# Side chains at a minibinder interface

The target is a glycoside hydrolase family protein from Helicobacter pylori.

Target sequence: MLCLSKLILAASFLIVDFRGVFAFHLYRYTDKMGHPTIGYGYNVSVYSYESKRITKPQAYGLLTDILKENHKALLSYGWYKNLDAMRRMVILDLSYNLGLSGLLKFKQFIRP

Starting binder sequence: MSVQEAVGILYNLIVGGTAEELLDLQKKLKEMAESDDKTPKEYEMVARMGLLAAILVKYAYKNGKASEEVFRESQELLKEIAREAEEKMRQ

Predicted complex (target, then binder):
Amino acid sequence: MLCLSKLILAASFLIVDFRGVFAFHLYRYTDKMGHPTIGYGYNVSVYSYESKRITKPQAYGLLTDILKENHKALLSYGWYKNLDAMRRMVILDLSYNLGLSGLLKFKQFIRP
Amino acid sequence: MSVQEAVGILYNLIVGGTAEELLDLQKKLKEMAESDDKTPKEYEMVARMGLLAAILVKYAYKNGKASEEVFRESQELLKEIAREAEEKMRQ
Repeated sequence: MLCLSKLILAASFLIVDFRGVFAFHLYRYTDKMGHPTIGYGYNVSVYSYESKRITKPQAYGLLTDILKENHKALLSYGWYKNLDAMRRMVILDLSYNLGLSGLLKFKQFIRP
Repeated sequence: MSVQEAVGILYNLIVGGTAEELLDLQKKLKEMAESDDKTPKEYEMVARMGLLAAILVKYAYKNGKASEEVFRESQELLKEIAREAEEKMRQ
């Protein structure tokens, strides 16, 4: 009975804990790859967030929105659908850091 | 090993990897963090993969699918990878 909110909360805590050491910014900035970014690494060009300054609650909300979108898209894949909650959380973390499209460029390798 | 190759390995180990395979990946990630040939973003990803692998090893340990020795070694590698990658990102 692991609900969507517990999964998203767990993945959000993982990202926030790690991102707080390396990449959290309260202001809009351009990352080293040239992407406009705000909060916990949220890419504003993808999500049309126009505020030049955000609070920590707003940054957390943007993060959870991305994770929810990625989760919904990943549920169409049998390999993800069959994962336990811990492994889903790990995949969601990767999807956020690589972008969902970036993650999906890696082919599932079925071991012989 | 390249960061792209390591991501691909981790991606597949998440689905069906053993604790020992995840530990082997952490050993390779430590070597990658120690090298001087990466961008700051690549070192961040090395550290993140080290963390994700360690989470999965801990989960395997809690479920009786990894020895205490494997778990302890994984935790030590987690610390070493994170420390080295963070140092490289600040150079």

All structures and effects on binding here are computed, not measured, and reflect how a structure prediction model judges the interface.

## Binder helices against target helices

What does p.Leu51Ala, in binder helix 3, do to the starting design?

Prediction: Binding is expected to stay about the same. Leu51 rests against target Leu14 and Phe18, whereas the short alanine makes no steady contact, which suggests that this packing is dispensable. The starting design remains the baseline, the best design so far, on which each mutant is built and against which it is judged.

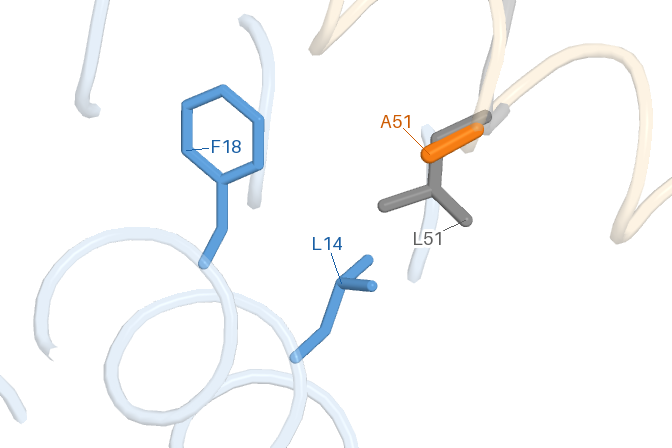
The p.Leu51Ala replacement, with the old side chain in gray, the new one in orange, and target Leu14 and Phe18 in blue. In every panel, a dashed line is a polar contact in that particular model; the description keeps to bonds found in a majority of the models.

How does p.Leu56Gln, further along helix 3, fare?

Prediction: This mutant is expected to be a far weaker binder. Leu56 lies against target Val90. With glutamine, the binder cannot be placed reliably, so its new contacts are unknown. A polar amide is probably a poor partner for valine's hydrocarbon side chain. The baseline keeps leucine.

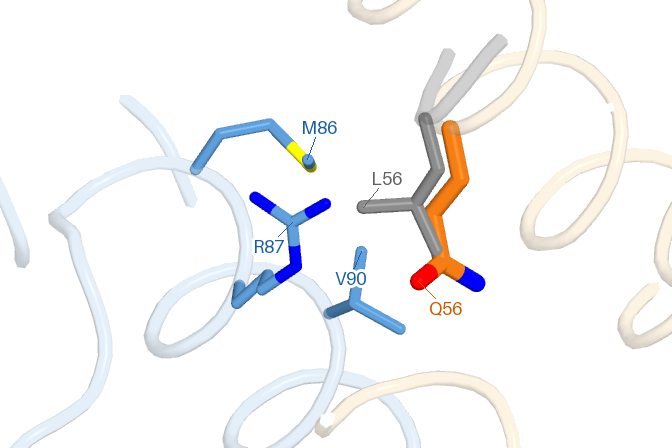
The p.Leu56Gln site with target Met86, Arg87 and Val90.

What follows from p.Ile14Asp in helix 1?

Prediction: A far weaker binder is expected, and isoleucine stays. Both residues touch target Arg87, Val90 and Ile91 and form a backbone hydrogen bond to Arg87. Binder Tyr11 also trades target Gln108 for Ile110. These contacts hardly explain so large a drop, but burying a carboxylate against nonpolar side chains may be costly.

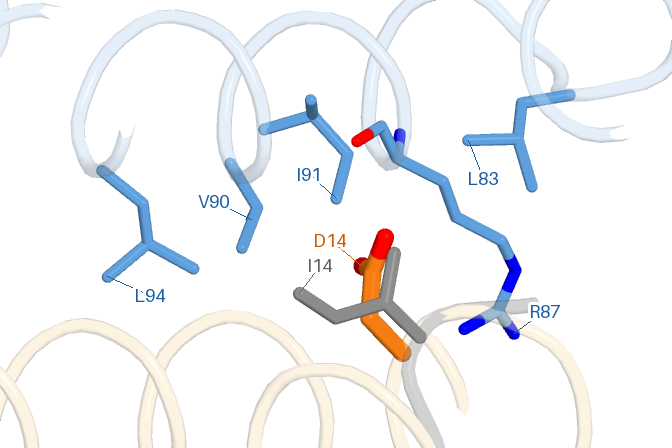
The p.Ile14Asp site with target Arg87, Val90 and Ile91.

Does removing a hydroxyl from helix 3 with p.Tyr59Phe matter?

Prediction: Little change in binding is expected. Tyr59 touches target Asp84 and Met86, while phenylalanine keeps only Met86. The hydroxyl and the Asp84 contact appear to add little, and the baseline is unchanged.

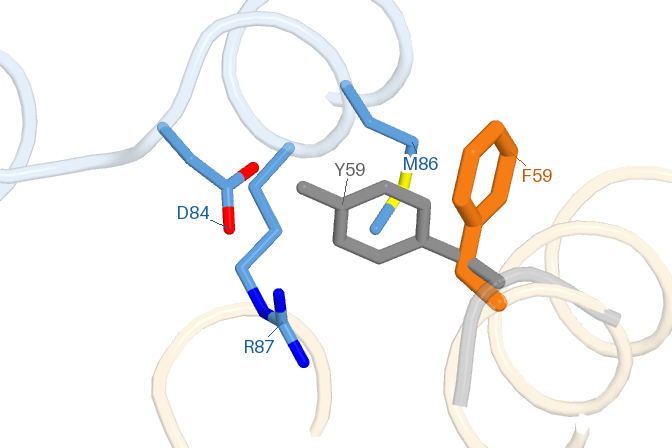
The p.Tyr59Phe site with target Asp84, Met86 and Arg87.

## Around the target's aromatic residues

What does the same exchange do in helix 1, as p.Tyr11Phe?

Prediction: The mutant is expected to be a stronger binder and becomes the baseline. Either ring sits among target Trp79, Ile91, Leu103, Phe106 and Lys107, but phenylalanine touches Ile110 in place of Gln108. Binder Val15 also reaches target Ile110, while binder Asn12 loses its hydrogen bond to the backbone of target Phe109. This largely hydrophobic patch probably prefers a side chain with no polar group to satisfy.

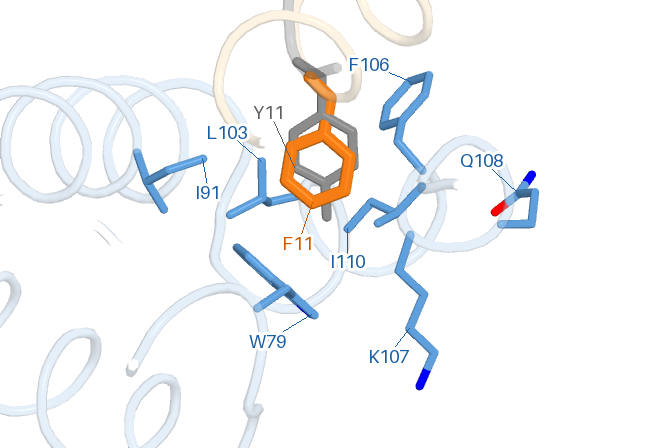
The p.Tyr11Phe site with target Trp79, Ile91, Leu103, Phe106 and Ile110.

What happens with p.Asn12Arg + p.Leu51His, in helices 1 and 3?

Prediction: Together, these replacements are expected to make a stronger binder, and both are carried forward. Arg12 lies against target Phe109, as asparagine does, and His51 takes over leucine's contact with target Phe18. Arginine and histidine can both interact favorably with aromatic rings, which might help. The partners are unchanged, however, and neither replacement is tested alone, so neither can take the credit.

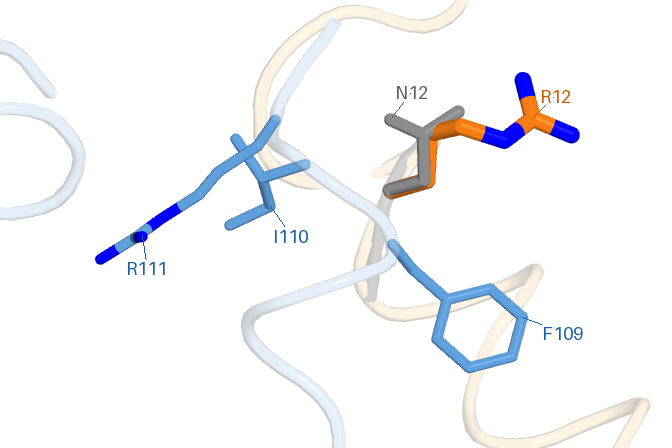
The p.Asn12Arg site with target Phe109, Ile110 and Arg111.

How does swapping one positive residue for another in helix 3, p.Arg48Lys, turn out?

Prediction: Expected binding is much the same. Arg48 touches target Phe18 and Asn97, forms a salt bridge with Asp93 and hydrogen-bonds to Asn97. Lysine keeps the packing and the salt bridge. It loses the hydrogen bond but also avoids the like charge of target Arg19, and these effects may offset each other. Arginine stays.

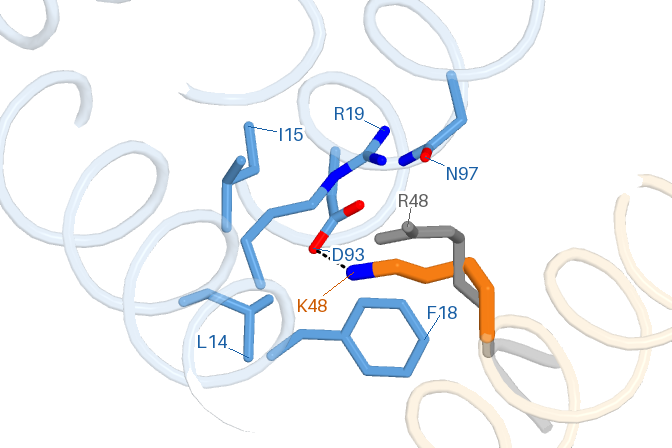
The p.Arg48Lys site with target Phe18, Arg19, Asp93 and Asn97.

What is the effect of p.Gly8Tyr in helix 1?

Prediction: A weaker binder is expected, so glycine stays. Gly8 only grazes target Phe106 and Phe109. Tyrosine presses against both, but the binder shifts position. Binder Met45 gains target Asn97, while binder Phe11, Val15 and Pro40 lose target Lys107, Trp79 and Lys32, respectively. The added bulk seems to disturb the wider fit.

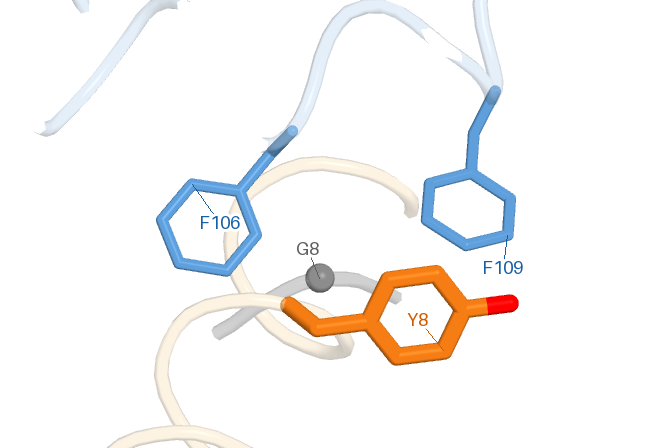
The p.Gly8Tyr site with target Phe106 and Phe109.

## The hydrophobic face of helix 1

What happens when p.Phe11Leu exchanges a ring for a branched chain?

Prediction: The mutant is expected to bind about as well as the baseline, which keeps Phe11. Leucine retains target Leu103 and Phe106 and trades Trp79, Ile91, Lys107 and Ile110 for Leu94 and Phe109. Binder Val15 loses target Trp79, and binder Tyr59 loses target Asp84. Nonpolar character seems to matter more here than aromaticity.

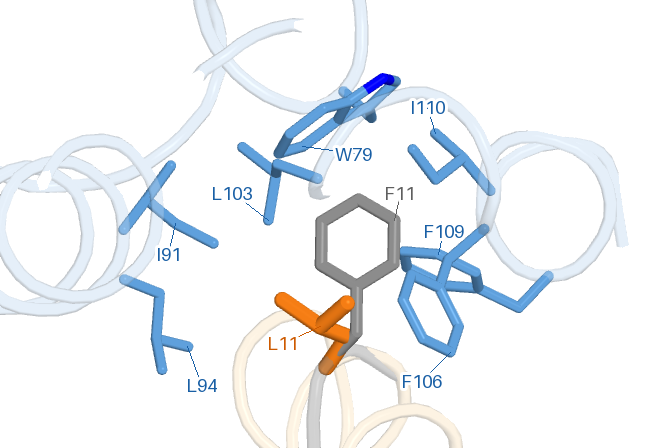
The p.Phe11Leu site with target Leu94, Leu103, Phe106 and Phe109.

How does p.Phe11Tyr + p.Val15Ile compare with the baseline?

Prediction: It is expected to be a weaker binder, and neither replacement is kept. Both positions retain their partners, with residue 15 still against target Trp79 and Ile110, and binder Glu86 gains target Phe22. The contacts do not explain the decline. The restored hydroxyl is a plausible cause, given the earlier comparison at position 11, though the larger isoleucine may contribute.

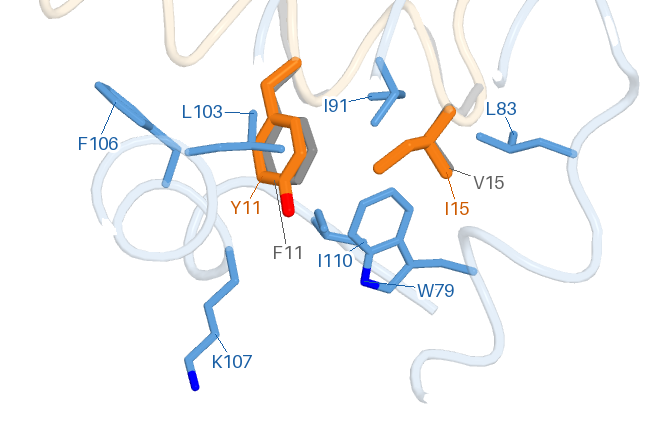
The p.Phe11Tyr + p.Val15Ile sites with target Trp79, Ile91, Phe106 and Ile110.

What about an imidazole ring, through p.Phe11His?

Prediction: Histidine is expected to give a weaker binder. It leaves all of phenylalanine's partners and touches only target Phe109. Binder Val15 also loses target Ile110, and binder Tyr59 loses target Asp84. Since leucine is tolerated, polarity is a likelier cause than reduced size. Phe11 stays.

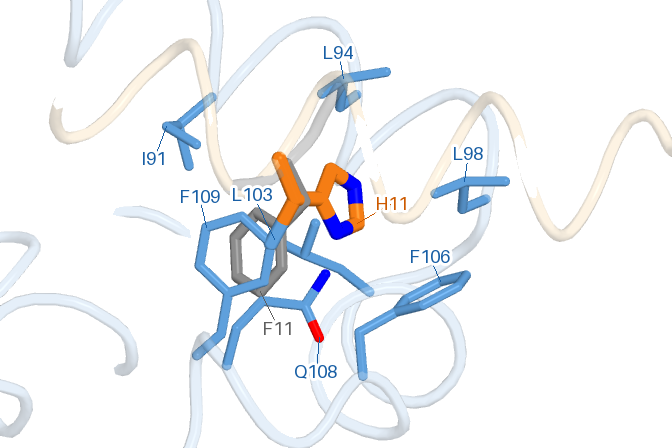
The p.Phe11His site with target Ile91, Leu103, Phe106 and Phe109.

Does moving a side-chain branch with p.Ile14Leu make a difference?

Prediction: This mutant is expected to be a far weaker binder and is set aside. Leucine keeps target Arg87, Val90 and Ile91, along with the backbone hydrogen bond, and adds Leu83. Binder Arg12 loses target Phe109, but the contacts do not clearly account for the size of the effect. With aspartate also faring badly, the site may depend on isoleucine's particular shape.

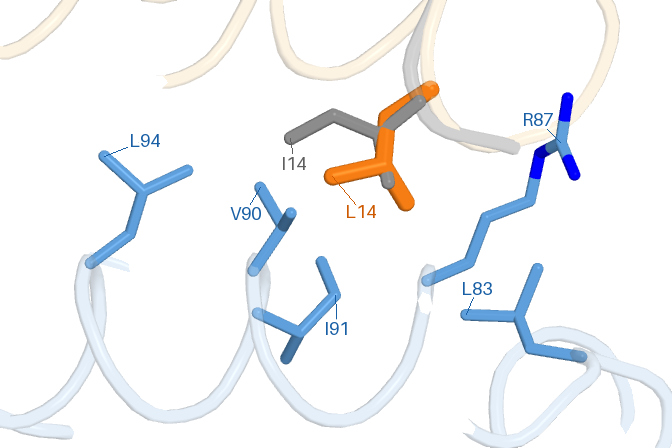
The p.Ile14Leu site with target Leu83, Arg87, Val90 and Ile91.

## Helix 3 and the loop contacts

What does p.Arg48Lys + p.Leu52Tyr do in helix 3?

Prediction: The pair is expected to make a weaker binder, so the baseline stands. Tyr52 keeps leucine's contacts with target Val90, Asp93 and Leu94, adds Leu14, and hydrogen-bonds to Asp93 and Asn97. Lys48 hydrogen-bonds to target Asn97 but lacks the Asp93 salt bridge, and binder Pro40 loses target Lys32. Lysine alone changes little and keeps that bridge, so the tyrosine probably interferes, at least in this pairing.

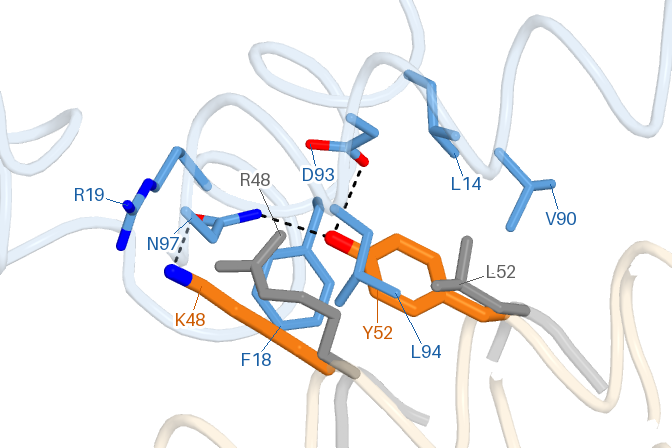
The p.Arg48Lys + p.Leu52Tyr sites with target Phe18, Val90, Asp93 and Asn97.

How does the interface respond to p.Leu56Ile?

Prediction: No appreciable change in binding is expected. Isoleucine rests on target Val90 as leucine does, although binder Pro40 loses target Lys32. Set beside the glutamine mutant, this suggests that position 56 needs a nonpolar side chain but allows some variety in shape. Leucine is retained.

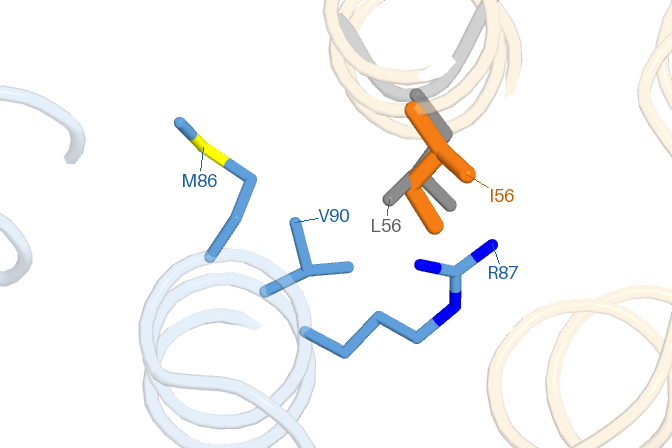
The p.Leu56Ile site with target Met86, Arg87 and Val90.

What comes of reversing a charge in helix 3 with p.Lys41Glu?

Prediction: The mutant is expected to be a comparable binder. In the baseline, Lys41 forms a salt bridge with target Asp31 and touches Met33, whereas glutamate lies against target Lys32. The bridge may contribute little, or the new contact may compensate. Lysine stays.

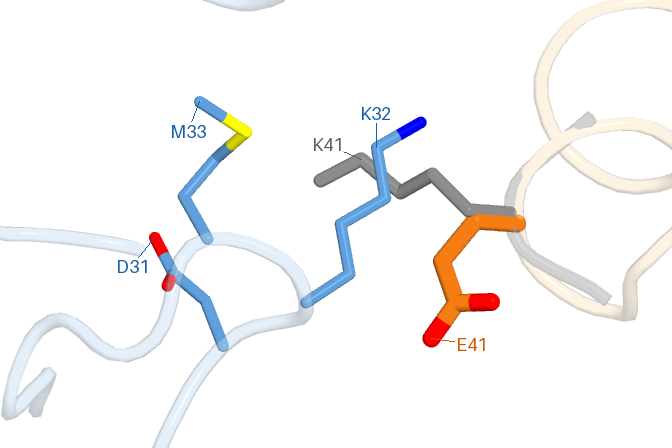
The p.Lys41Glu site with target Asp31, Lys32 and Met33.

What does p.Gly16Arg do in the loop after helix 1?

Prediction: A stronger binder is expected, and this mutant becomes the baseline. Glycine has no lasting contact with the target. Arginine lies against target Ile110 and hydrogen-bonds to the backbone of Ile110 and Arg111. Its reach and hydrogen-bond donors probably supply an extra anchor, outweighing the lost contact between binder Phe11 and target Lys107.

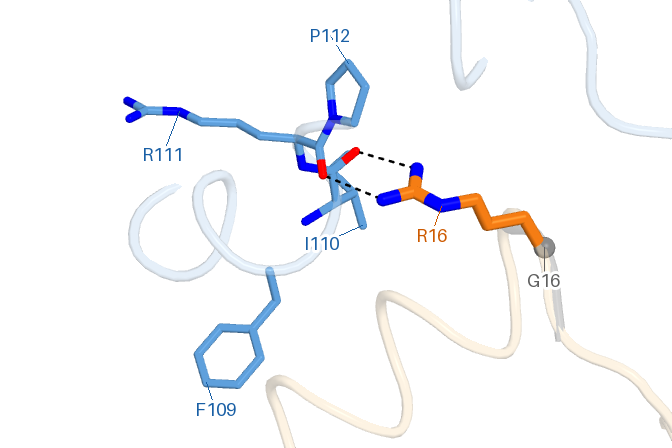
The p.Gly16Arg site with target Phe109, Ile110, Arg111 and Pro112.

## The whole interface

The best design carries p.Tyr11Phe + p.Asn12Arg + p.Gly16Arg + p.Leu51His. It is expected to be a far stronger binder than the starting design, and its interface is predicted with confidence.

Final binder sequence: MSVQEAVGILFRLIVRGTAEELLDLQKKLKEMAESDDKTPKEYEMVARMGHLAAILVKYAYKNGKASEEVFRESQELLKEIAREAEEKMRQ

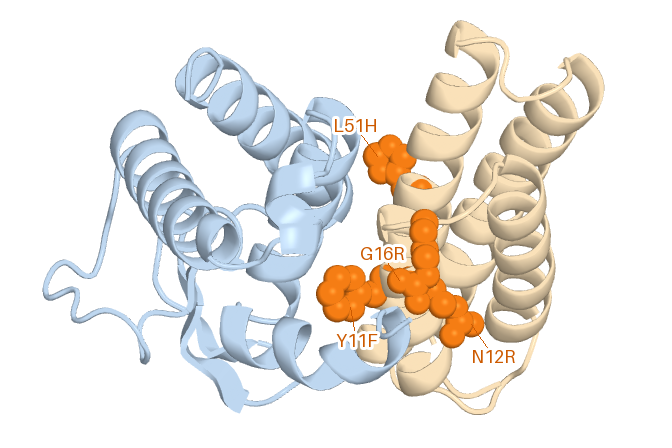
The final complex, with the target in pale blue, the binder in pale orange, and side chains that differ from the start as orange spheres.

The predictions favor a hydrophobic center built from binder helices 1 and 3. That means phenylalanine or leucine at position 11, isoleucine at 14, leucine at 52, and leucine or isoleucine at 56. Alongside it, they favor Arg16 reaching the target backbone, and Arg12 with His51, as a pair, against target phenylalanines. Either arginine or lysine at 48 can supply the salt bridge to target Asp93, and binder positions 41, 51 and 59 tolerate the replacements tried.

The predictions argue against polar side chains at binder positions 11, 14 and 56, and against even leucine at 14. They also disfavor tyrosine at 8, or at 52 together with Lys48, where its new contacts come with the loss of existing ones.